How does a small protein hold on to a surface that is crowded with charge but also has greasy patches? The target is 2-amino-4-hydroxy-6-hydroxymethyldihydropteridine pyrophosphokinase from Sphingomonadaceae, an enzyme of folate synthesis. The chosen site is rich in arginine and lysine, with a few acids such as Asp122, Asp124 and Glu144 among them. Between the charges lie less polar spots around Cys132, Pro143, Val166 and Leu169. A binder must match each charge with its opposite and still bury enough greasy surface.

Target sequence: MAKTSESGKKAGAKASKKKPAPRAQAKTRYLIALGSNRYRQGPPRRMIGRAIKALEKAGLDVKARSPVIATDPLGPGTRRYANAAIRAKSDLSPPELLTLCKKIEHKLGRRSGRRWGDRAIDLDLILWSGGCWSGEALTLPHPEFRKRGFVLDPLAAIAPRWRDPVTGLTVRHLRHRLRRNIPVDRRGNHP

The starting binder has 63 residues: a loop, a first helix, a second loop and a second helix.

Starting binder sequence: DDPESVPLLSPEERREFWKKVLEHHYETLEKYGPSFLSPDPLSREELKKSMEEMLKEAEEIMQ

Predicted starting complex, target first:
Amino acid sequence: MAKTSESGKKAGAKASKKKPAPRAQAKTRYLIALGSNRYRQGPPRRMIGRAIKALEKAGLDVKARSPVIATDPLGPGTRRYANAAIRAKSDLSPPELLTLCKKIEHKLGRRSGRRWGDRAIDLDLILWSGGCWSGEALTLPHPEFRKRGFVLDPLAAIAPRWRDPVTGLTVRHLRHRLRRNIPVDRRGNHP
Amino acid sequence: DDPESVPLLSPEERREFWKKVLEHHYETLEKYGPSFLSPDPLSREELKKSMEEMLKEAEEIMQ
């Protein structure tokens, strides 16, 4: 039985080499996670929508939005979380996009006095089509995204085949791997 | 529009990148606190162990 993998498509090379004249900055793609667990001007899912609109108004070309996932509070007295992800194109570098995201977080009410439980919205860069970035208070891919179902689920909805350059696994594979490692009963309950 | 062709790091590049992650991520958490992505951050040891296991599995898959 023959096999068929083939055909890489590459056609004859041709390189027409243009002498290092590419000056136009090519846009790259980003996966960005959004999360909210505080009311500021409405419920957390509304905050996610406002953050996405603010990114678009600042010029980010949003190509896909995941559904918003609501999760139960972590314990008594805590608020419900809302999580989502977007896929976007931008000519901003990773640190420039981080700066924009931090600006939007501040505009929408990031509080500096209470660190962990007093945030209206968080925007985190997760993956970049340029590969890896490390420096200037930013690491891509984000170091903890592979361990967080509330990140992988929305990412898988909008970019399941996106490869993590560090592991070589796609978002779909990473999500599947995480789900196999969570101890659950037949009804999906967790201890 | 999933980019399947993002270049993979070599095994040595993965290890070098991960060293930077272990240094940089925890400094960022100390300066700015955790985000919703890291409300209960993994310790350095937990993150290191998790990544080592994941890279081993990925190498077996990518063969």

Every structure and every effect on binding described here was computed with a structure prediction model; none was measured. Each candidate is compared with the parent, the best design so far.

## Candidate 1: positions 4, 17, 36 and 57

Problem: What happens with tyrosine in place of Glu4 (first loop), aspartate in place of Phe17 (helix 1), tyrosine in place of Phe36 (second loop) and arginine in place of Glu57 (helix 2)?

Solution: The candidate is predicted to weaken binding greatly, so the parent stays. In the parent, Phe17 packs on the target's Cys132, Ser134, Thr139, Pro141 and Val166, Phe36 sits against Asp122 and Phe150 among others, and Glu57 forms a salt bridge with Arg177. Glu4 makes little contact. The model finds no placement it trusts for the candidate, so there are no new contacts to read. Arginine at 57 would put like charge near Arg177, which may contribute, but the four substitutions cannot be separated.

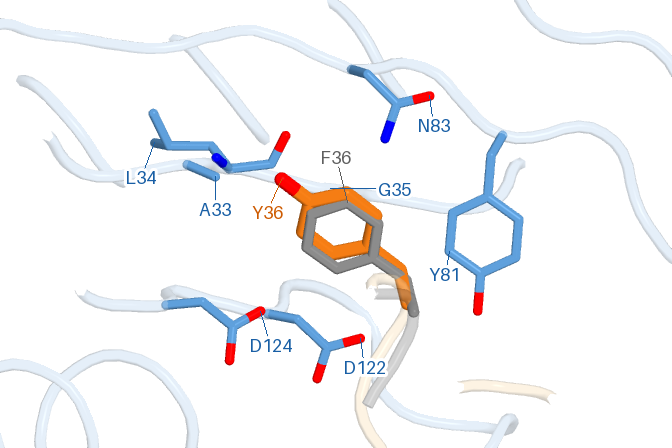
Tyrosine in place of Phe36, near the target's Tyr81, Asn83 and Asp122; the old side chain is gray, the new one orange and the target's residues blue. Here and below, any dashes link polar atoms that lie close in one sampled model; the text counts only contacts that most of the models share.

## Candidate 2: positions 39 and 50

Problem: Pro39 lies in the second loop near the target's Tyr81, and Ser50 lies on helix 2 near Lys147. Neither does much. What do arginine in place of Pro39 and aspartate in place of Ser50 do?

Solution: Together they are strongly favored by the calculation, and the candidate becomes the parent. Arg39 hydrogen-bonds to Tyr81 and packs on Trp116. Asp50 forms salt bridges with Lys147 and Arg177. Elsewhere, Trp18 gains contact with Pro143, while Phe17 loses Ser134 and Thr139. A likely reason is that aspartate supplies the negative charge this basic patch lacked, though the share owed to each substitution is unknown.

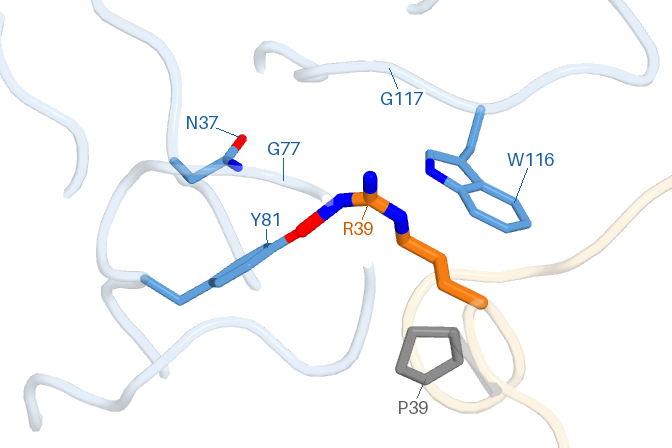
Arginine in place of Pro39, near the target's Tyr81 and Trp116.

## Candidate 3: positions 2, 8 and 24

Problem: Can the binder accept glutamate in place of Asp2, valine in place of Leu8 (both in the first loop) and valine in place of His24 (helix 1)?

Solution: The trio is predicted to be tolerated, with practically no change, and the parent is kept. Residue 2 barely reaches Arg29 before or after. Leu8 packs on Arg163, and Val8 adds Gly168. The His24 side chain hydrogen-bonds to the backbone of Gly135 and Glu136; Val24 gives that up and packs on Gly135 and Ala137. Perhaps the greasy contact makes up for the lost hydrogen bonds.

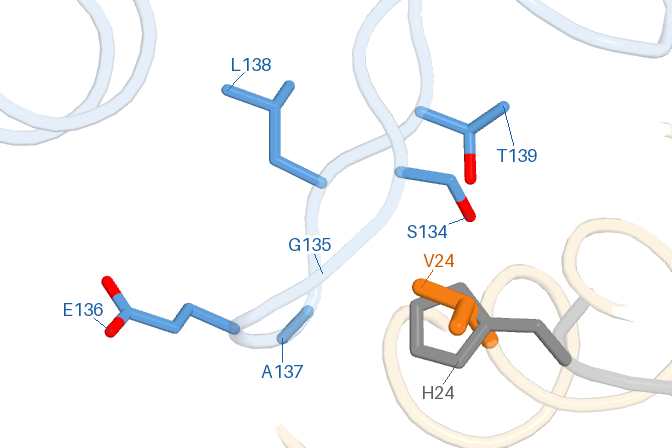
Valine in place of His24, beside the target's Gly135, Glu136 and Ala137.

## Candidate 4: positions 1, 25 and 63

Problem: His25, on helix 1, packs on the target's Pro143 and Glu144 and hydrogen-bonds to Glu144. Does tyrosine in its place help, alongside glutamate in place of Asp1 and arginine in place of Gln63 at the two chain ends?

Solution: This candidate is expected to be a weaker binder, and the parent remains. Tyr25 keeps all of the histidine's contacts and adds His142. Residue 1 loses a backbone hydrogen bond to Arg29, and residue 63 has no steady contact either way. His24, though unchanged, loses its hydrogen bonds to the backbone of Gly135 and Glu136. These contacts do not clearly explain the result.

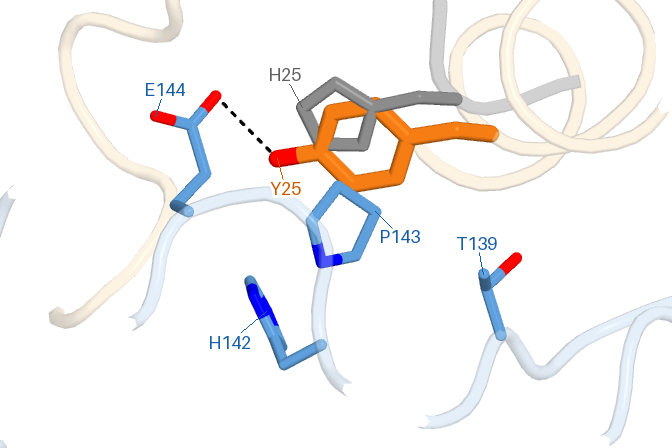
Tyrosine in place of His25, near the target's His142, Pro143 and Glu144.

## Candidate 5: positions 3, 32 and 58

Problem: What follows from lysine in place of Pro3 (first loop), histidine in place of Tyr32 (end of helix 1) and glutamate in place of Ala58 (helix 2)?

Solution: The set is disfavored by the calculation, and the parent stands. Pro3 packs on the target's Arg29 and Trp162, but Lys3 finds no steady contact. His32 still packs on Ala137 yet loses the tyrosine's hydrogen bond to Glu136. Glu58 actually gains contact, touching Thr167 and Gly168 as well as Leu169. One plausible cost is lysine's positive charge so close to Arg29.

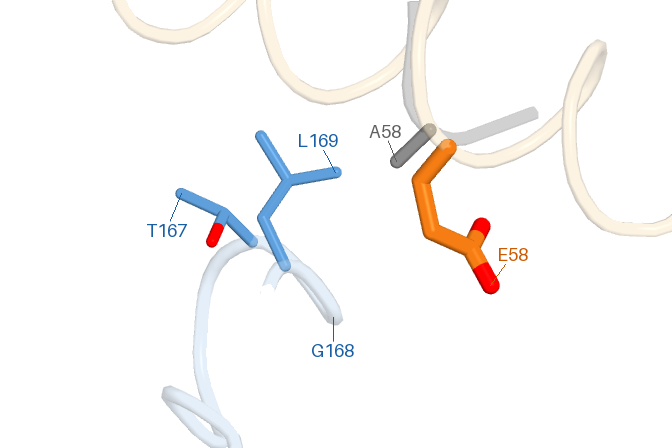
Glutamate in place of Ala58, against the target's Thr167, Gly168 and Leu169.

## Candidate 6: positions 5, 21, 37 and 54

Problem: Four substitutions arrive together: aspartate in place of Ser5 (first loop), leucine in place of Val21 (helix 1), valine in place of Leu37 (second loop) and leucine in place of Met54 (helix 2). Do these modest changes matter?

Solution: They are predicted to strengthen binding, by a clear step, and the candidate becomes the parent. Residue 5 has no steady contact before or after, and Leu21 keeps valine's contacts with Thr139 and Pro143. Val37 gives up Ile126, Phe145 and Phe150 but gains a backbone hydrogen bond to Asp124. Leu54 keeps methionine's contacts with Arg146, Thr167, Leu169 and Arg177 and adds Leu174. Leucine may suit this partly greasy spot, but no single substitution is isolated.

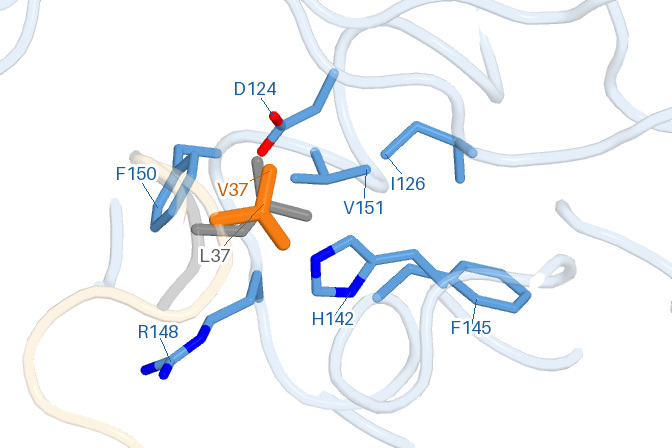
Valine in place of Leu37, near the target's Asp124, His142 and Arg148.

## Candidate 7: positions 54 and 58

Problem: Leu54 and Ala58 are neighbors on helix 2, and both pack on the target's Thr167 and Leu169. Would more polar side chains serve, with tyrosine in place of Leu54 and serine in place of Ala58?

Solution: The pair is predicted to be severely damaging, and the parent is unchanged. Tyr54 gains a hydrogen bond to Arg177 but loses Leu169 and Leu174. Ser58 hydrogen-bonds to the backbone of Thr167 and also loses Leu169. The new polar contacts probably do not repay the greasy ones given up, whichever substitution costs more.

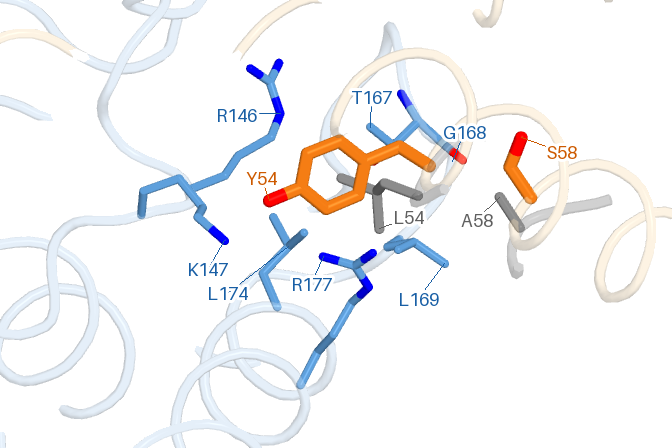
Tyrosine in place of Leu54 and serine in place of Ala58, near the target's Thr167, Leu169, Leu174 and Arg177.

## Candidate 8: positions 4, 6, 8 and 39

Problem: Arg39 now forms a salt bridge with the target's Asp122. What if phenylalanine takes its place, together with arginine in place of Glu4, isoleucine in place of Val6 and phenylalanine in place of Leu8, all three in the first loop?

Solution: The candidate is expected to be a much weaker binder, and the parent holds. Phe39 packs on several residues, including His142, Phe150 and Val151, but the salt bridge is gone. Arg4 comes close to Arg161, a like charge. Ile6 keeps Pro165 but loses Ser129 and Trp162, and Phe8 loses all steady contact. Poorer charge matching at 4 and 39 is a reasonable suspect, though not a proven one.

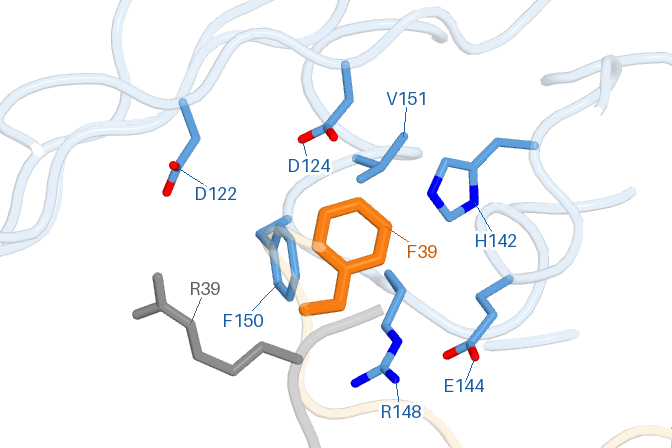
Phenylalanine in place of Arg39, among the target's Asp122, His142, Arg148 and Phe150.

## Candidate 9: positions 42 and 58

Problem: Is there room for large aromatic rings, with tryptophan in place of Leu42 (just before helix 2) and tryptophan in place of Ala58 (helix 2)?

Solution: The pair is strongly disfavored by the calculation, so the parent stays. Leu42 makes a backbone hydrogen bond to Glu144 and packs on Glu144 and Lys147; Trp42 keeps only Lys147. Trp58 still touches Thr167 but loses Leu169. Despite their size, both rings touch fewer target residues, which suggests that they fit poorly here.

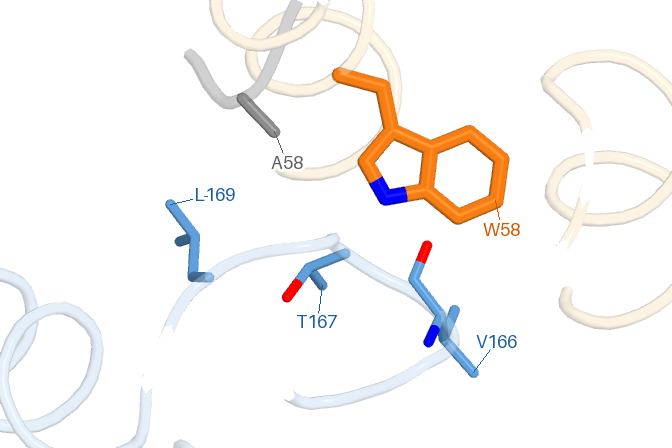
Tryptophan in place of Ala58, near the target's Val166, Thr167 and Leu169.

## Candidate 10: positions 8 and 24

Problem: Valine in place of Leu8 and valine in place of His24 return, now in a different parent and without a change at position 2. Does the new setting alter the verdict?

Solution: Hardly: the pair is predicted to be tolerated, with about the same binding, and the parent is kept. Val8 keeps Pro165 and Gly168 but loses Arg163. Val24 packs on Thr139 and loses the histidine's hydrogen bonds to Thr139 and the backbone of Gly135. Phe17 picks up Trp133 and Ser134, which may offset part of the loss.

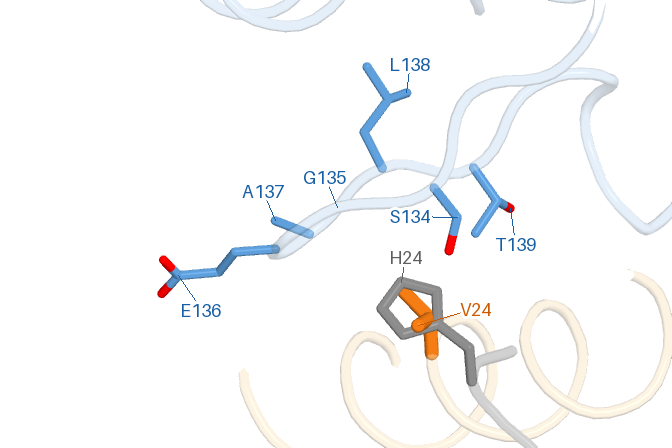
Valine in place of His24, near the target's Gly135, Glu136 and Thr139.

## Candidate 11: positions 2 and 38

Problem: In the current parent, Asp2 forms a salt bridge with the target's Arg161, while Ser38, in the second loop, makes only slight contact. What do glutamine in place of Asp2 and tyrosine in place of Ser38 change?

Solution: The pair is predicted to weaken binding, and the parent remains. Gln2 still packs on Arg161 and gains a backbone hydrogen bond to Arg29, but the salt bridge is lost. Tyr38 packs on His142 and Glu144. The missing negative charge at position 2 may outweigh tyrosine's added contact.

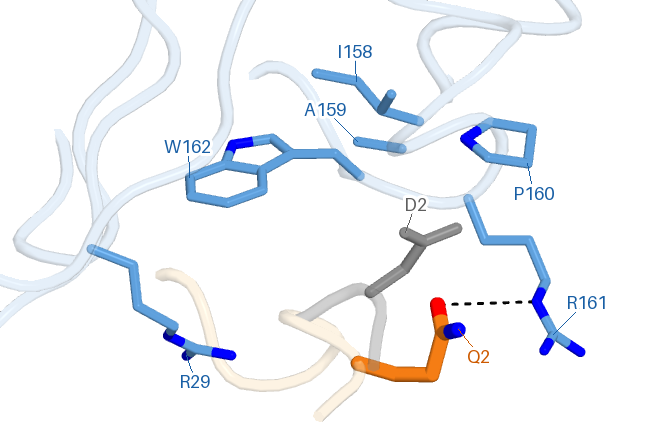
Glutamine in place of Asp2, near the target's Arg29 and Arg161.

## Candidate 12: positions 2, 8, 20 and 42

Problem: How does the binder fare with glycine in place of Asp2, asparagine in place of Leu8, glutamate in place of Lys20 (helix 1) and alanine in place of Leu42?

Solution: The set is predicted to be highly damaging, and the parent stands. The parent has the Asp2 salt bridge to Arg161, Leu8 packed on Arg163, Pro165 and Gly168, and Leu42 against Glu144 and Lys147; Lys20 has no steady contact. The model offers no reliable placement for the candidate. Glycine cannot pair with an arginine's charge, which may be part of the cost.

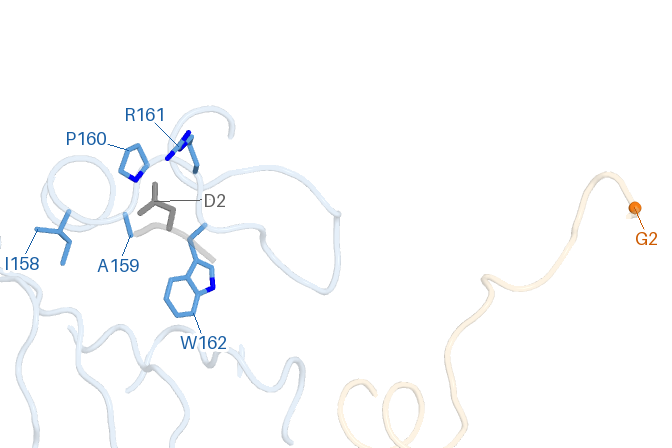
Glycine in place of Asp2, laid onto the earlier design's pose near the target's Arg161.

## Candidate 13: positions 2, 8 and 17

Problem: What about glutamate in place of Asp2, valine in place of Leu8 and methionine in place of Phe17, which packs on the target's Cys132 and Val166?

Solution: The trio is predicted to be advantageous, by a clear margin, and becomes the parent. Glu2 exchanges the salt bridge with Arg161 for one with Arg29. Val8 has no steady contact, and Met17 keeps both of phenylalanine's. Nearby, Trp18 gains Pro143 and Val166, and Leu21 gains Cys132. Keeping a negative charge among the arginines probably helps, but the gain belongs to the set.

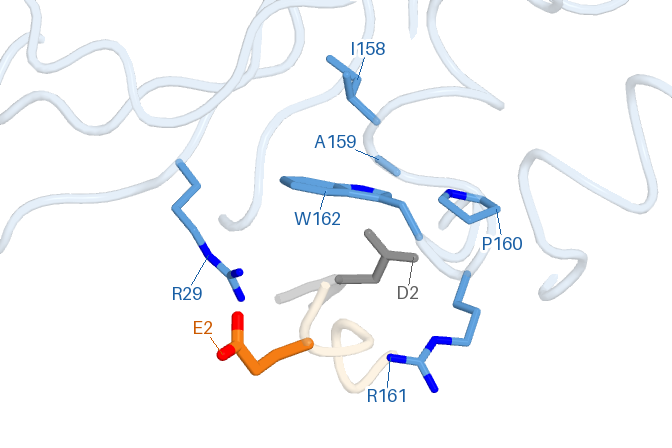
Glutamate in place of Asp2, near the target's Arg29 and Arg161.

## Candidate 14: positions 42 and 47

Problem: Leu47, on helix 2, packs on the target's Pro143, close to Glu144. Can lysine in its place exploit that acid, alongside histidine in place of Leu42?

Solution: The pair is expected to be a weaker binder, and the parent stays. Lys47 does form a salt bridge with Glu144 and a hydrogen bond to the backbone of Pro143, but no longer packs on that proline. His42 keeps Lys147 and loses the backbone hydrogen bond to Glu144. The new salt bridge apparently does not cover the combined losses.

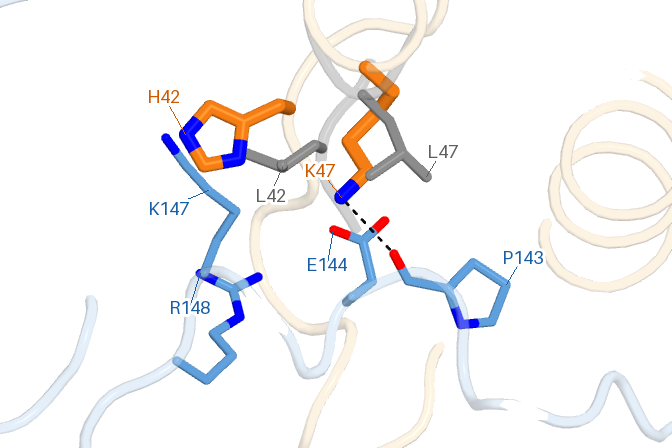
Histidine in place of Leu42 and lysine in place of Leu47, near the target's Pro143, Glu144 and Lys147.

## Candidate 15: positions 3, 14, 61 and 62

Problem: Do glycine in place of Pro3, glutamine in place of Arg14 (helix 1), valine in place of Ile61 and leucine in place of Met62 (both late in helix 2) make a difference?

Solution: Almost none: the set is predicted to be tolerated, and the parent is retained. Gln14 keeps the side-chain hydrogen bond to the backbone of Val166 but loses contact with Thr167. Gly3 touches the target as lightly as Pro3 did, Val61 packs on Leu169, and Leu62 stays on Gly168. The key polar contact at 14 survives, which may be why so little changes.

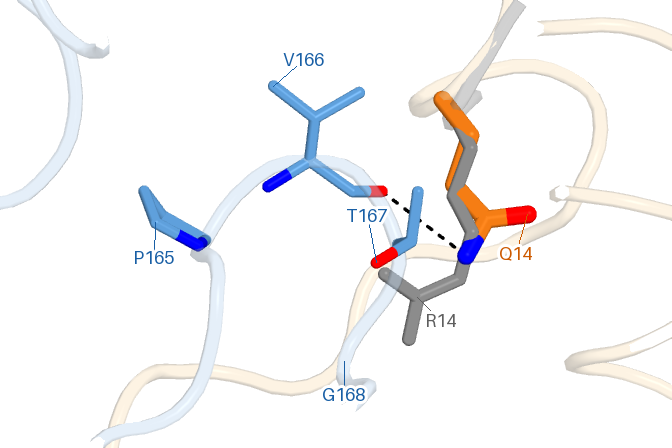
Glutamine in place of Arg14, near the target's Val166 and Thr167.

## The design that leads

The overall best is candidate 13, which is predicted to bind far more strongly than the starting design.

Final binder sequence: DEPEDVPVLSPEERREMWKKLLEHHYETLEKYGPSFVSRDPLSREELKKDMEELLKEAEEIMQ

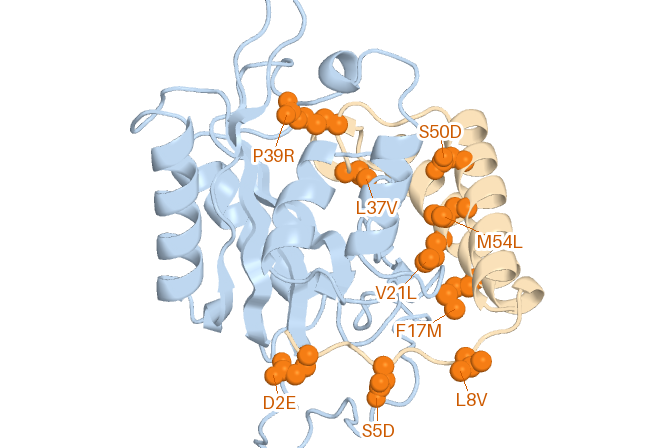
The whole final complex, with the target in pale blue, the binder in pale orange and the side chains that differ from the start as orange spheres.

## What this target wants from a binder

The predictions favor matching charge first. Asp50 faces Lys147 and Arg177, Glu57 faces Arg177 and Arg180, and an acid at position 2 reaches Arg29 or Arg161. Arg39 answers Asp122 and Tyr81. Candidates that removed or reversed the charge at 2, 39 or 57 all fared worse, though always with other substitutions present.

Greasy side chains are favored where the surface is less polar. Position 17 takes phenylalanine or methionine against Cys132 and Val166, and position 54 does best with leucine against Leu169 and Leu174. Leucine also holds 42 and 47; every replacement tried there came in a weaker set. Position 58 looks best small and nonpolar, since serine, glutamate and tryptophan all appeared in weaker sets.

Some positions are forgiving. Histidine or valine serves at 24, and leucine or valine at 8, while glutamine can stand in for arginine at 14.

The predictions advise against positive charge at 3 and 4, close to the target's arginines, and against giving up greasy contact on helix 2 for a new polar one. Because most substitutions were tried in groups, these are leads to test one at a time.